The target is transcription and mRNA export factor ENY2, from Pentapetalae.

Target sequence: MSHSHELVIKSSMSRPPPPPPPPPPTTNKDQQRQNPSLQEINIKLIQSGEKERLKELLRERLLECGWIDEMKALCRAFTRKKGRNNVTVDDLVHVISPKGRASIPDSVKAELLQRIRAFLASTAD

Starting nanobody, numbered sequentially along the chain: QLQLVESGGGLVQAGGSMRLSCAASRNDSNFYMGWHRQAPGKQRELVAKIDSGGAFYADSVKGRFTISRDNTKNTVYLQMNSLKVEDTAVYYCAAFVLMDFEVYWGQGTQVTVSS

All structures and binding outcomes here are computed predictions, and none has been measured.

## Step 1: K49I and A94K

How does the K49I, A94K variant stack up against the starting nanobody? It is predicted to fall far behind. The binder's K49, in CDR2, hydrogen-bonds to the backbone of target P36, and both it and A94 in CDR3 lie near target L38. The variant has no reliable bound structure. Isoleucine cannot make that bond, and lysine at 94 may bury a charge, so either could be responsible.

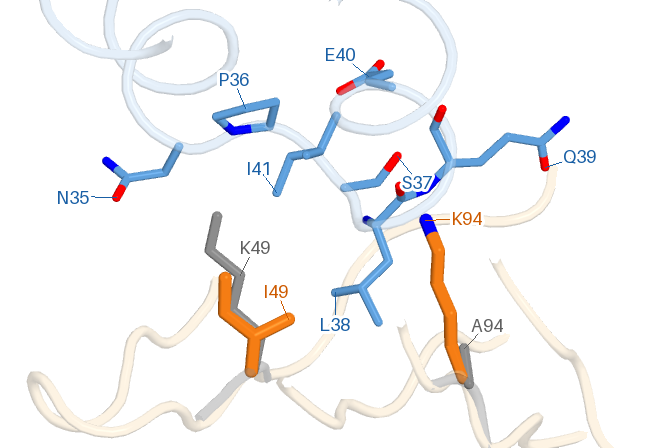
K49I and A94K are overlaid on the earlier pose near target P36 and L38, with old side chains gray, new ones orange and target residues blue. Here and below, any dashes link polar atoms that lie close in one sampled model; the text counts only contacts that most of the models share.

## Step 2: N30D and V103L

Do N30D and V103L compromise binding? No, an improvement is predicted, and both enter the running best. In CDR3, L103 keeps valine's contacts with target L38 and N42 and also reaches Q39. In CDR1, D30 gives up a faint contact with target K109. The longer leucine may fill space better, though neither replacement is tested alone.

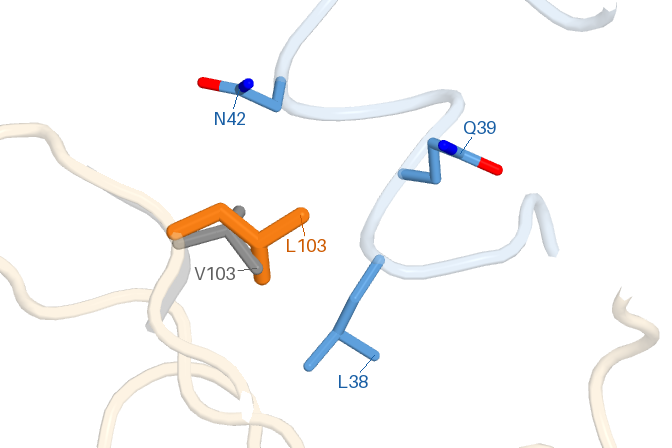
V103L is shown in the new pose beside target L38, Q39 and N42.

## Step 3: L98I

Is L98I worth synthesizing for tighter binding? Probably not, as predicted binding is about unchanged, and L98 stays. This CDR3 leucine rests against target K109 and L112, while isoleucine retains only L112. Their similar size and hydrophobicity may explain the tolerance.

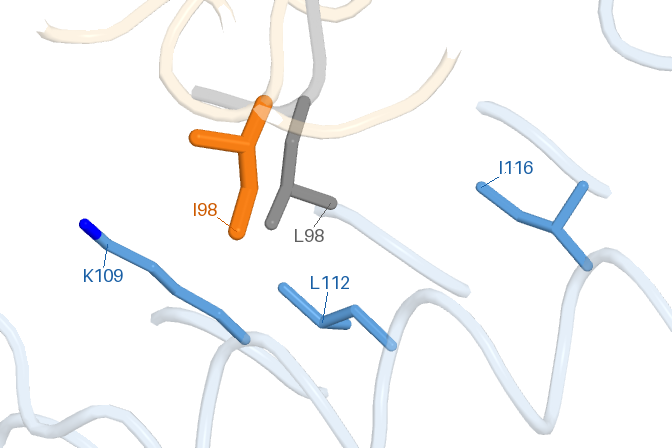
L98I is shown with target K109, L112 and I116.

## Step 4: R26D and K49L

Do R26D and K49L make a better binder? No, they are predicted to make a far worse one, which cannot be placed reliably on the target. Aspartate in CDR1 should relieve repulsion between the binder's R26 and target R101, but leucine forfeits K49's hydrogen bond to target P36. Together with step 1, this suggests the lysine matters, although both steps include another replacement.

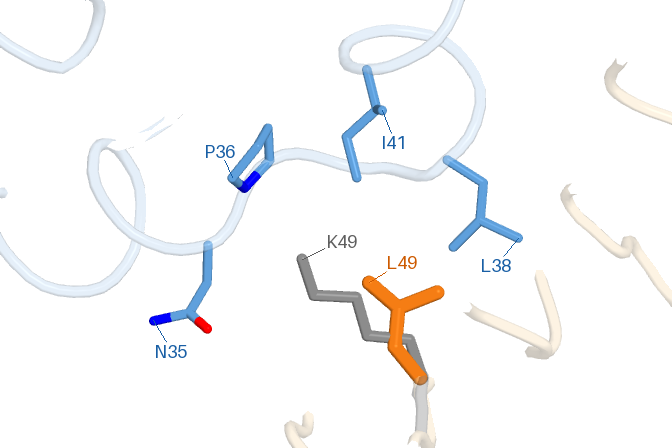
K49L is overlaid on the earlier pose near target N35, P36 and L38.

## Step 5: L103Y

How does L103Y compare with the running best? Its predicted binding is far behind, with no dependable model of the complex. Leucine nestles against target L38, Q39 and N42. A site that accepts valine and leucine may lack room for a large, rigid ring.

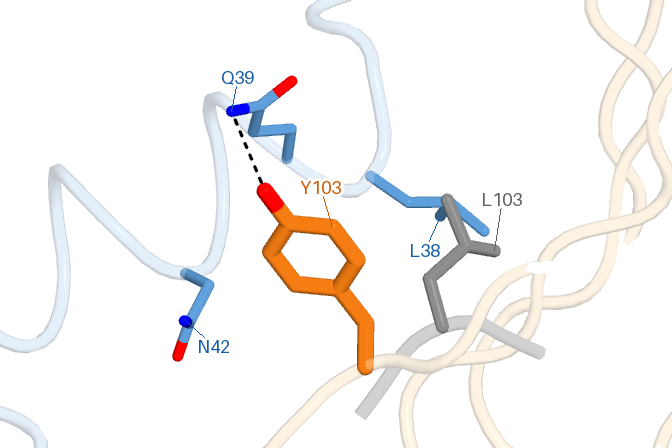
L103Y is shown with target L38, Q39 and N42.

## Step 6: A94F

Does A94F compromise binding? Yes, severely in the prediction, and no convincing bound arrangement emerges. Alanine only grazes target L38, yet replacing it alone is enough for a large loss. Bulk here probably crowds the interface or the nanobody itself, which would also fit A94K.

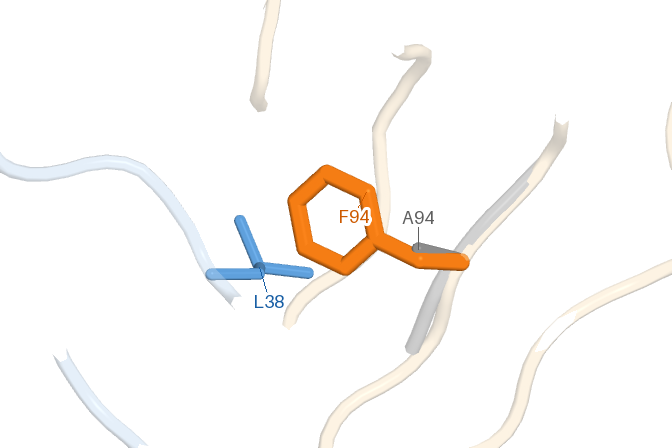
A94F is overlaid on the earlier pose beside target L38.

## Step 7: F31N and L98W

Is the F31N, L98W variant worth making for tighter binding? No, it is expected to bind far worse, and its placement is uncertain. Tryptophan may be too large for L98's spot against target K109 and L112. The binder's F31, in CDR1, has no stable target contact in the running best, but losing its ring could still disturb the loop.

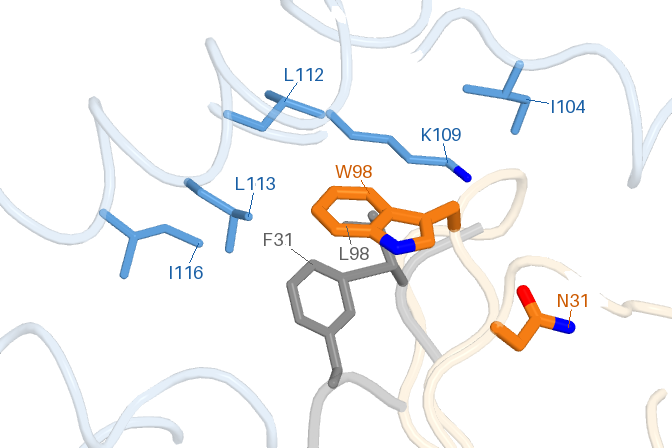
L98W and F31N are shown near target K109, L112, L113 and I116.

## Step 8: F56Y and F101W

Do F56Y and F101W improve the binder? No, predicted binding is worse. In CDR3, W101 still meets target K51, L54 and K55, but loses phenylalanine's contacts with L58 and L112 and the backbone hydrogen bond to K51. In CDR2, Y56 trades contact with target N35 for a hydrogen bond to R117.

The binder also shifts, its D30 gaining a salt bridge to target K109 as its E102 loses one to target K51. Tryptophan may sit less snugly than phenylalanine, but this pair cannot establish that.

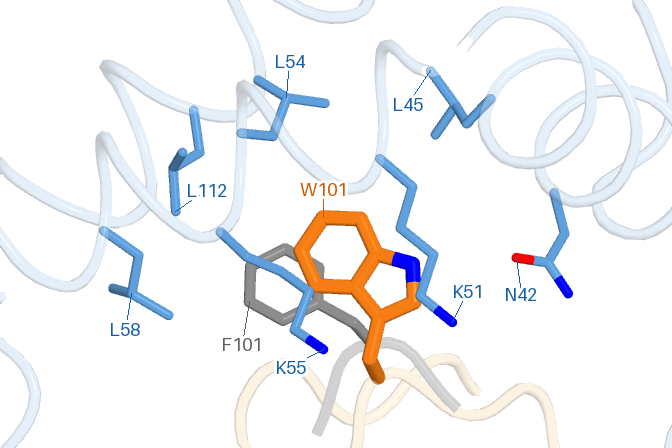
F101W is shown with target K51, L54, K55, L58 and L112.

## Step 9: D28I and F101L

Where does the D28I, F101L variant stand against the running best? It is predicted to be roughly level and is not kept. In CDR1, I28 loses a marginal contact with target R101. The smaller L101 no longer reaches target L58 or L112 but preserves the backbone bond to K51. A shift brings the binder's L98 against target L113, perhaps compensating.

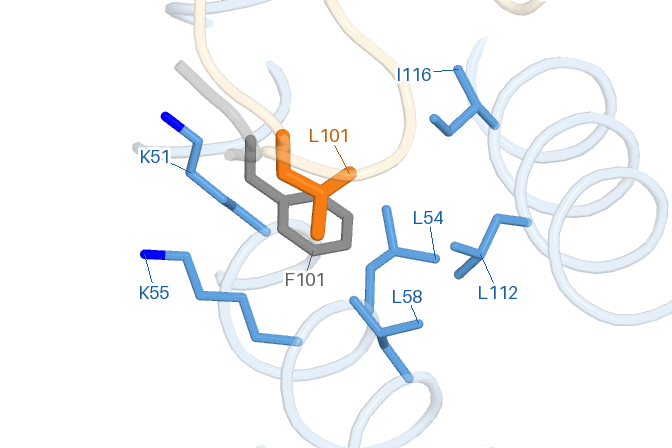
F101L is shown with target K51, L54, K55 and L58.

## Step 10: R26K

Does R26K weaken binding? No, it about matches the running best in the prediction, so R26 stays. Arginine lies against target R101 despite their shared positive charge, whereas lysine makes no lasting contact. The binder's S52 also loses a hydrogen bond to target R117. Reduced repulsion may offset these losses.

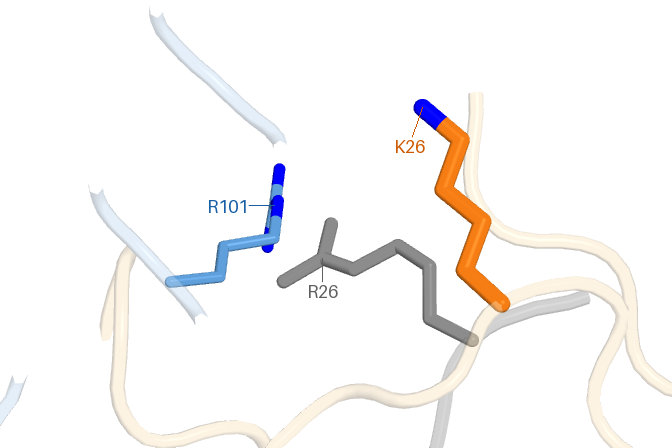
R26K is shown beside target R101.

## Step 11: R26Y and F56L

Are R26Y and F56L worth synthesizing for higher affinity? Probably not, since computed binding barely changes, and neither is kept. Y26 still touches target R101, and L56 still touches target N35. The binder moves, adding hydrogen bonds from its K49 and Y57 to target N35 and bringing its M99 against target W67. These extra contacts bring no clear benefit.

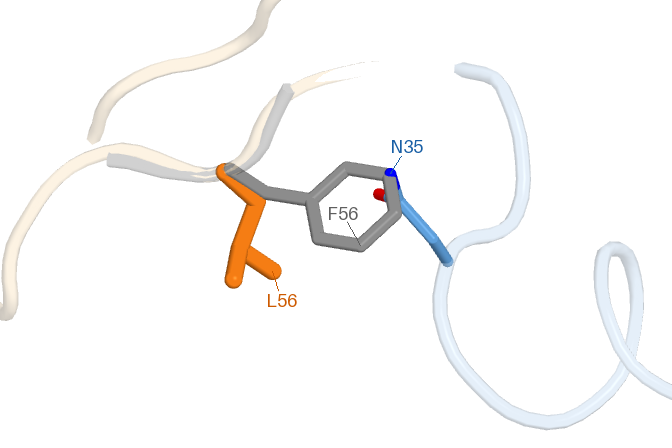
F56L is shown in the new pose beside target N35.

## Step 12: Y32L and F101Y

Do Y32L and F101Y make a better binder? No, a worse one is predicted. In CDR1, Y32 spans target L38 and I41, while leucine reaches only L38. Y101 adds a hydrogen bond to the backbone of target L54 but loses contact with L112. Reduced hydrophobic packing at either site could outweigh the new bond.

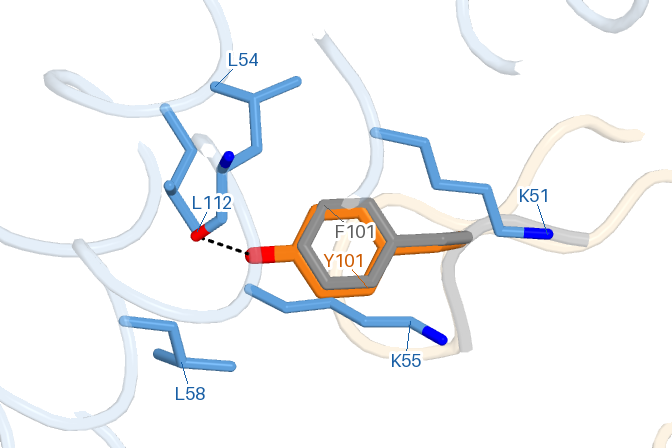
F101Y is shown in the new pose with target K51, L54, L58 and L112.

## Step 13: F56Y

How does F56Y alone stack up? Predicted binding is roughly level, so F56 stays. Firm contact with target N35 gives way to light contact with N35 and R117, while a shift lets the binder's Y57 backbone bond to target N35. This neutral result points to F101W as the likelier problem in step 8.

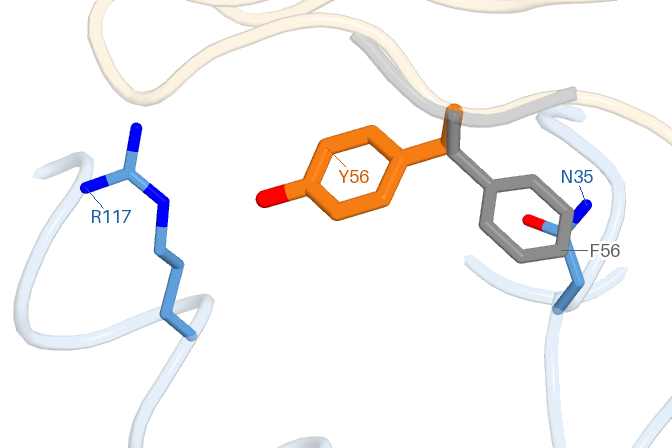
F56Y is shown in the new pose with target N35 and R117.

## Step 14: G54S

Does G54S compromise binding? No, it is a predicted improvement and joins the running best. Neither residue at this CDR2 position touches the target consistently, so the effect seems indirect, perhaps through serine restricting the loop. As the binder resettles, its S29 meets target K109, and its K49 and Y57 hydrogen-bond to target N35. It loses S52's bond to target R117 and F56's packing against target N35.

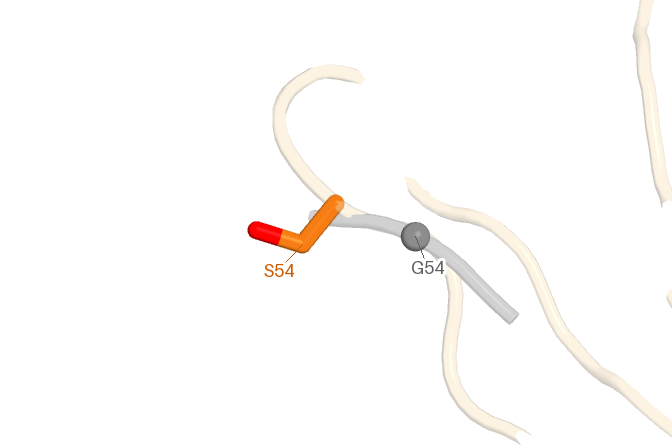
G54S is shown with no target residue near enough to draw.

## Step 15: D28E and F31M

Is the D28E, F31M variant worth making for tighter binding? No, it is expected to bind worse. In the running best, D28 now forms a salt bridge with target R101, and F31 covers target L112, L113 and I116. E28 only brushes that arginine, and M31 holds no stable contact. Preserving charge and hydrophobicity is apparently insufficient when length and shape change, though either replacement could be responsible.

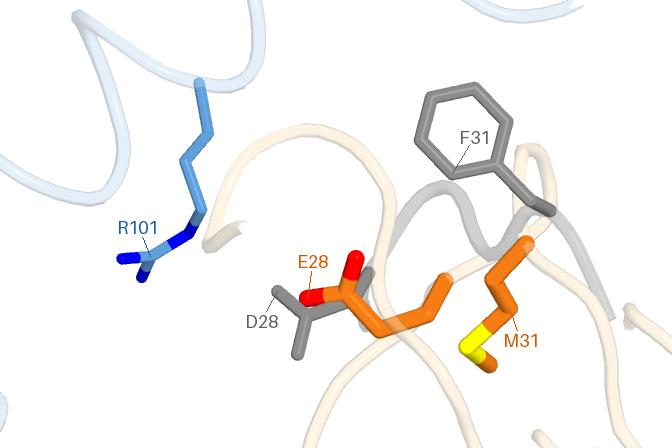
F31M and D28E are shown in the new pose with target R101.

## Step 16: G53V and F56Y

Do G53V and F56Y improve the binder? Yes, according to the prediction, and both are carried forward. In CDR2, V53 presses against target R117, which glycine hardly reaches. Y56 exchanges a faint contact with target N35 for a hydrogen bond to that same arginine. F56Y alone is neutral in step 13, so the gain may come from valine or from cooperation within a loop that now includes S54.

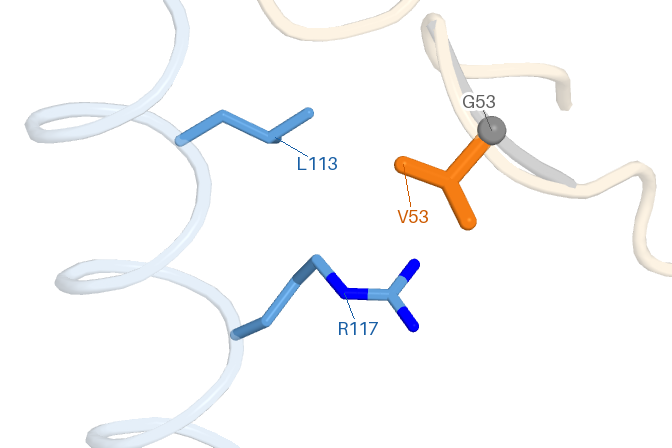
G53V is shown in the new pose with target L113 and R117.

## Step 17: N27Q and F31Y

How does the N27Q, F31Y variant compare with the running best? It falls behind in predicted binding. In CDR1, Q27 loses a slight contact with target R101. Y31 retains target L113 but loses L112 and I116. A hydroxyl may suit this hydrophobic patch poorly, though N27Q could contribute.

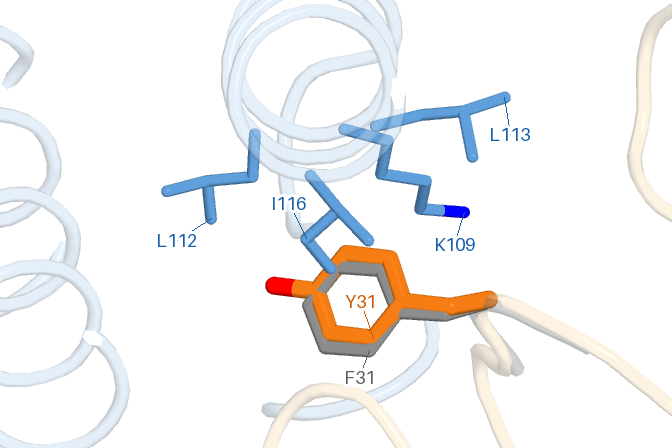
F31Y is shown in the new pose with target K109, L112, L113 and I116.

## What the predictions favor

The overall best comes from step 16, carries N30D, G53V, G54S, F56Y and V103L, and is predicted to bind far better than the start.

Final sequence: QLQLVESGGGLVQAGGSMRLSCAASRNDSDFYMGWHRQAPGKQRELVAKIDSVSAYYADSVKGRFTISRDNTKNTVYLQMNSLKVEDTAVYYCAAFVLMDFELYWGQGTQVTVSS

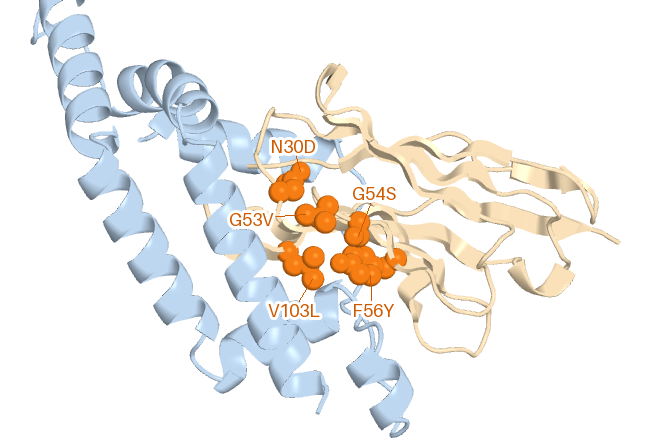
The final complex shows the target in pale blue, the binder in pale orange and the side chains changed from the start as orange spheres.

The predictions favor closely fitted hydrophobic side chains against the target's helices. The binder's F31 covers target L112, L113 and I116, its Y32 meets target L38 and I41, and its F101 lies along target K51, L54, K55 and L58. Medium aliphatic residues suit binder positions 98 and 103, and leucine also appears tolerable at 101.

Around this packing, they favor well-placed polar groups: the binder's K49 bonding to target N35 and P36, and its D28 pairing with target R101. Target R117 is held by the binder's D51, V53 and Y56, with serine at 54 apparently helping indirectly. Binder positions 26 and 56 accept some variety.

The clearest things to avoid are phenylalanine at binder position 94 and tyrosine at 103. Less certainly, because the evidence comes from paired replacements, the predictions also disfavor tryptophan at 98 or 101, tyrosine at 101, and giving up the binder's F31, Y32 or K49.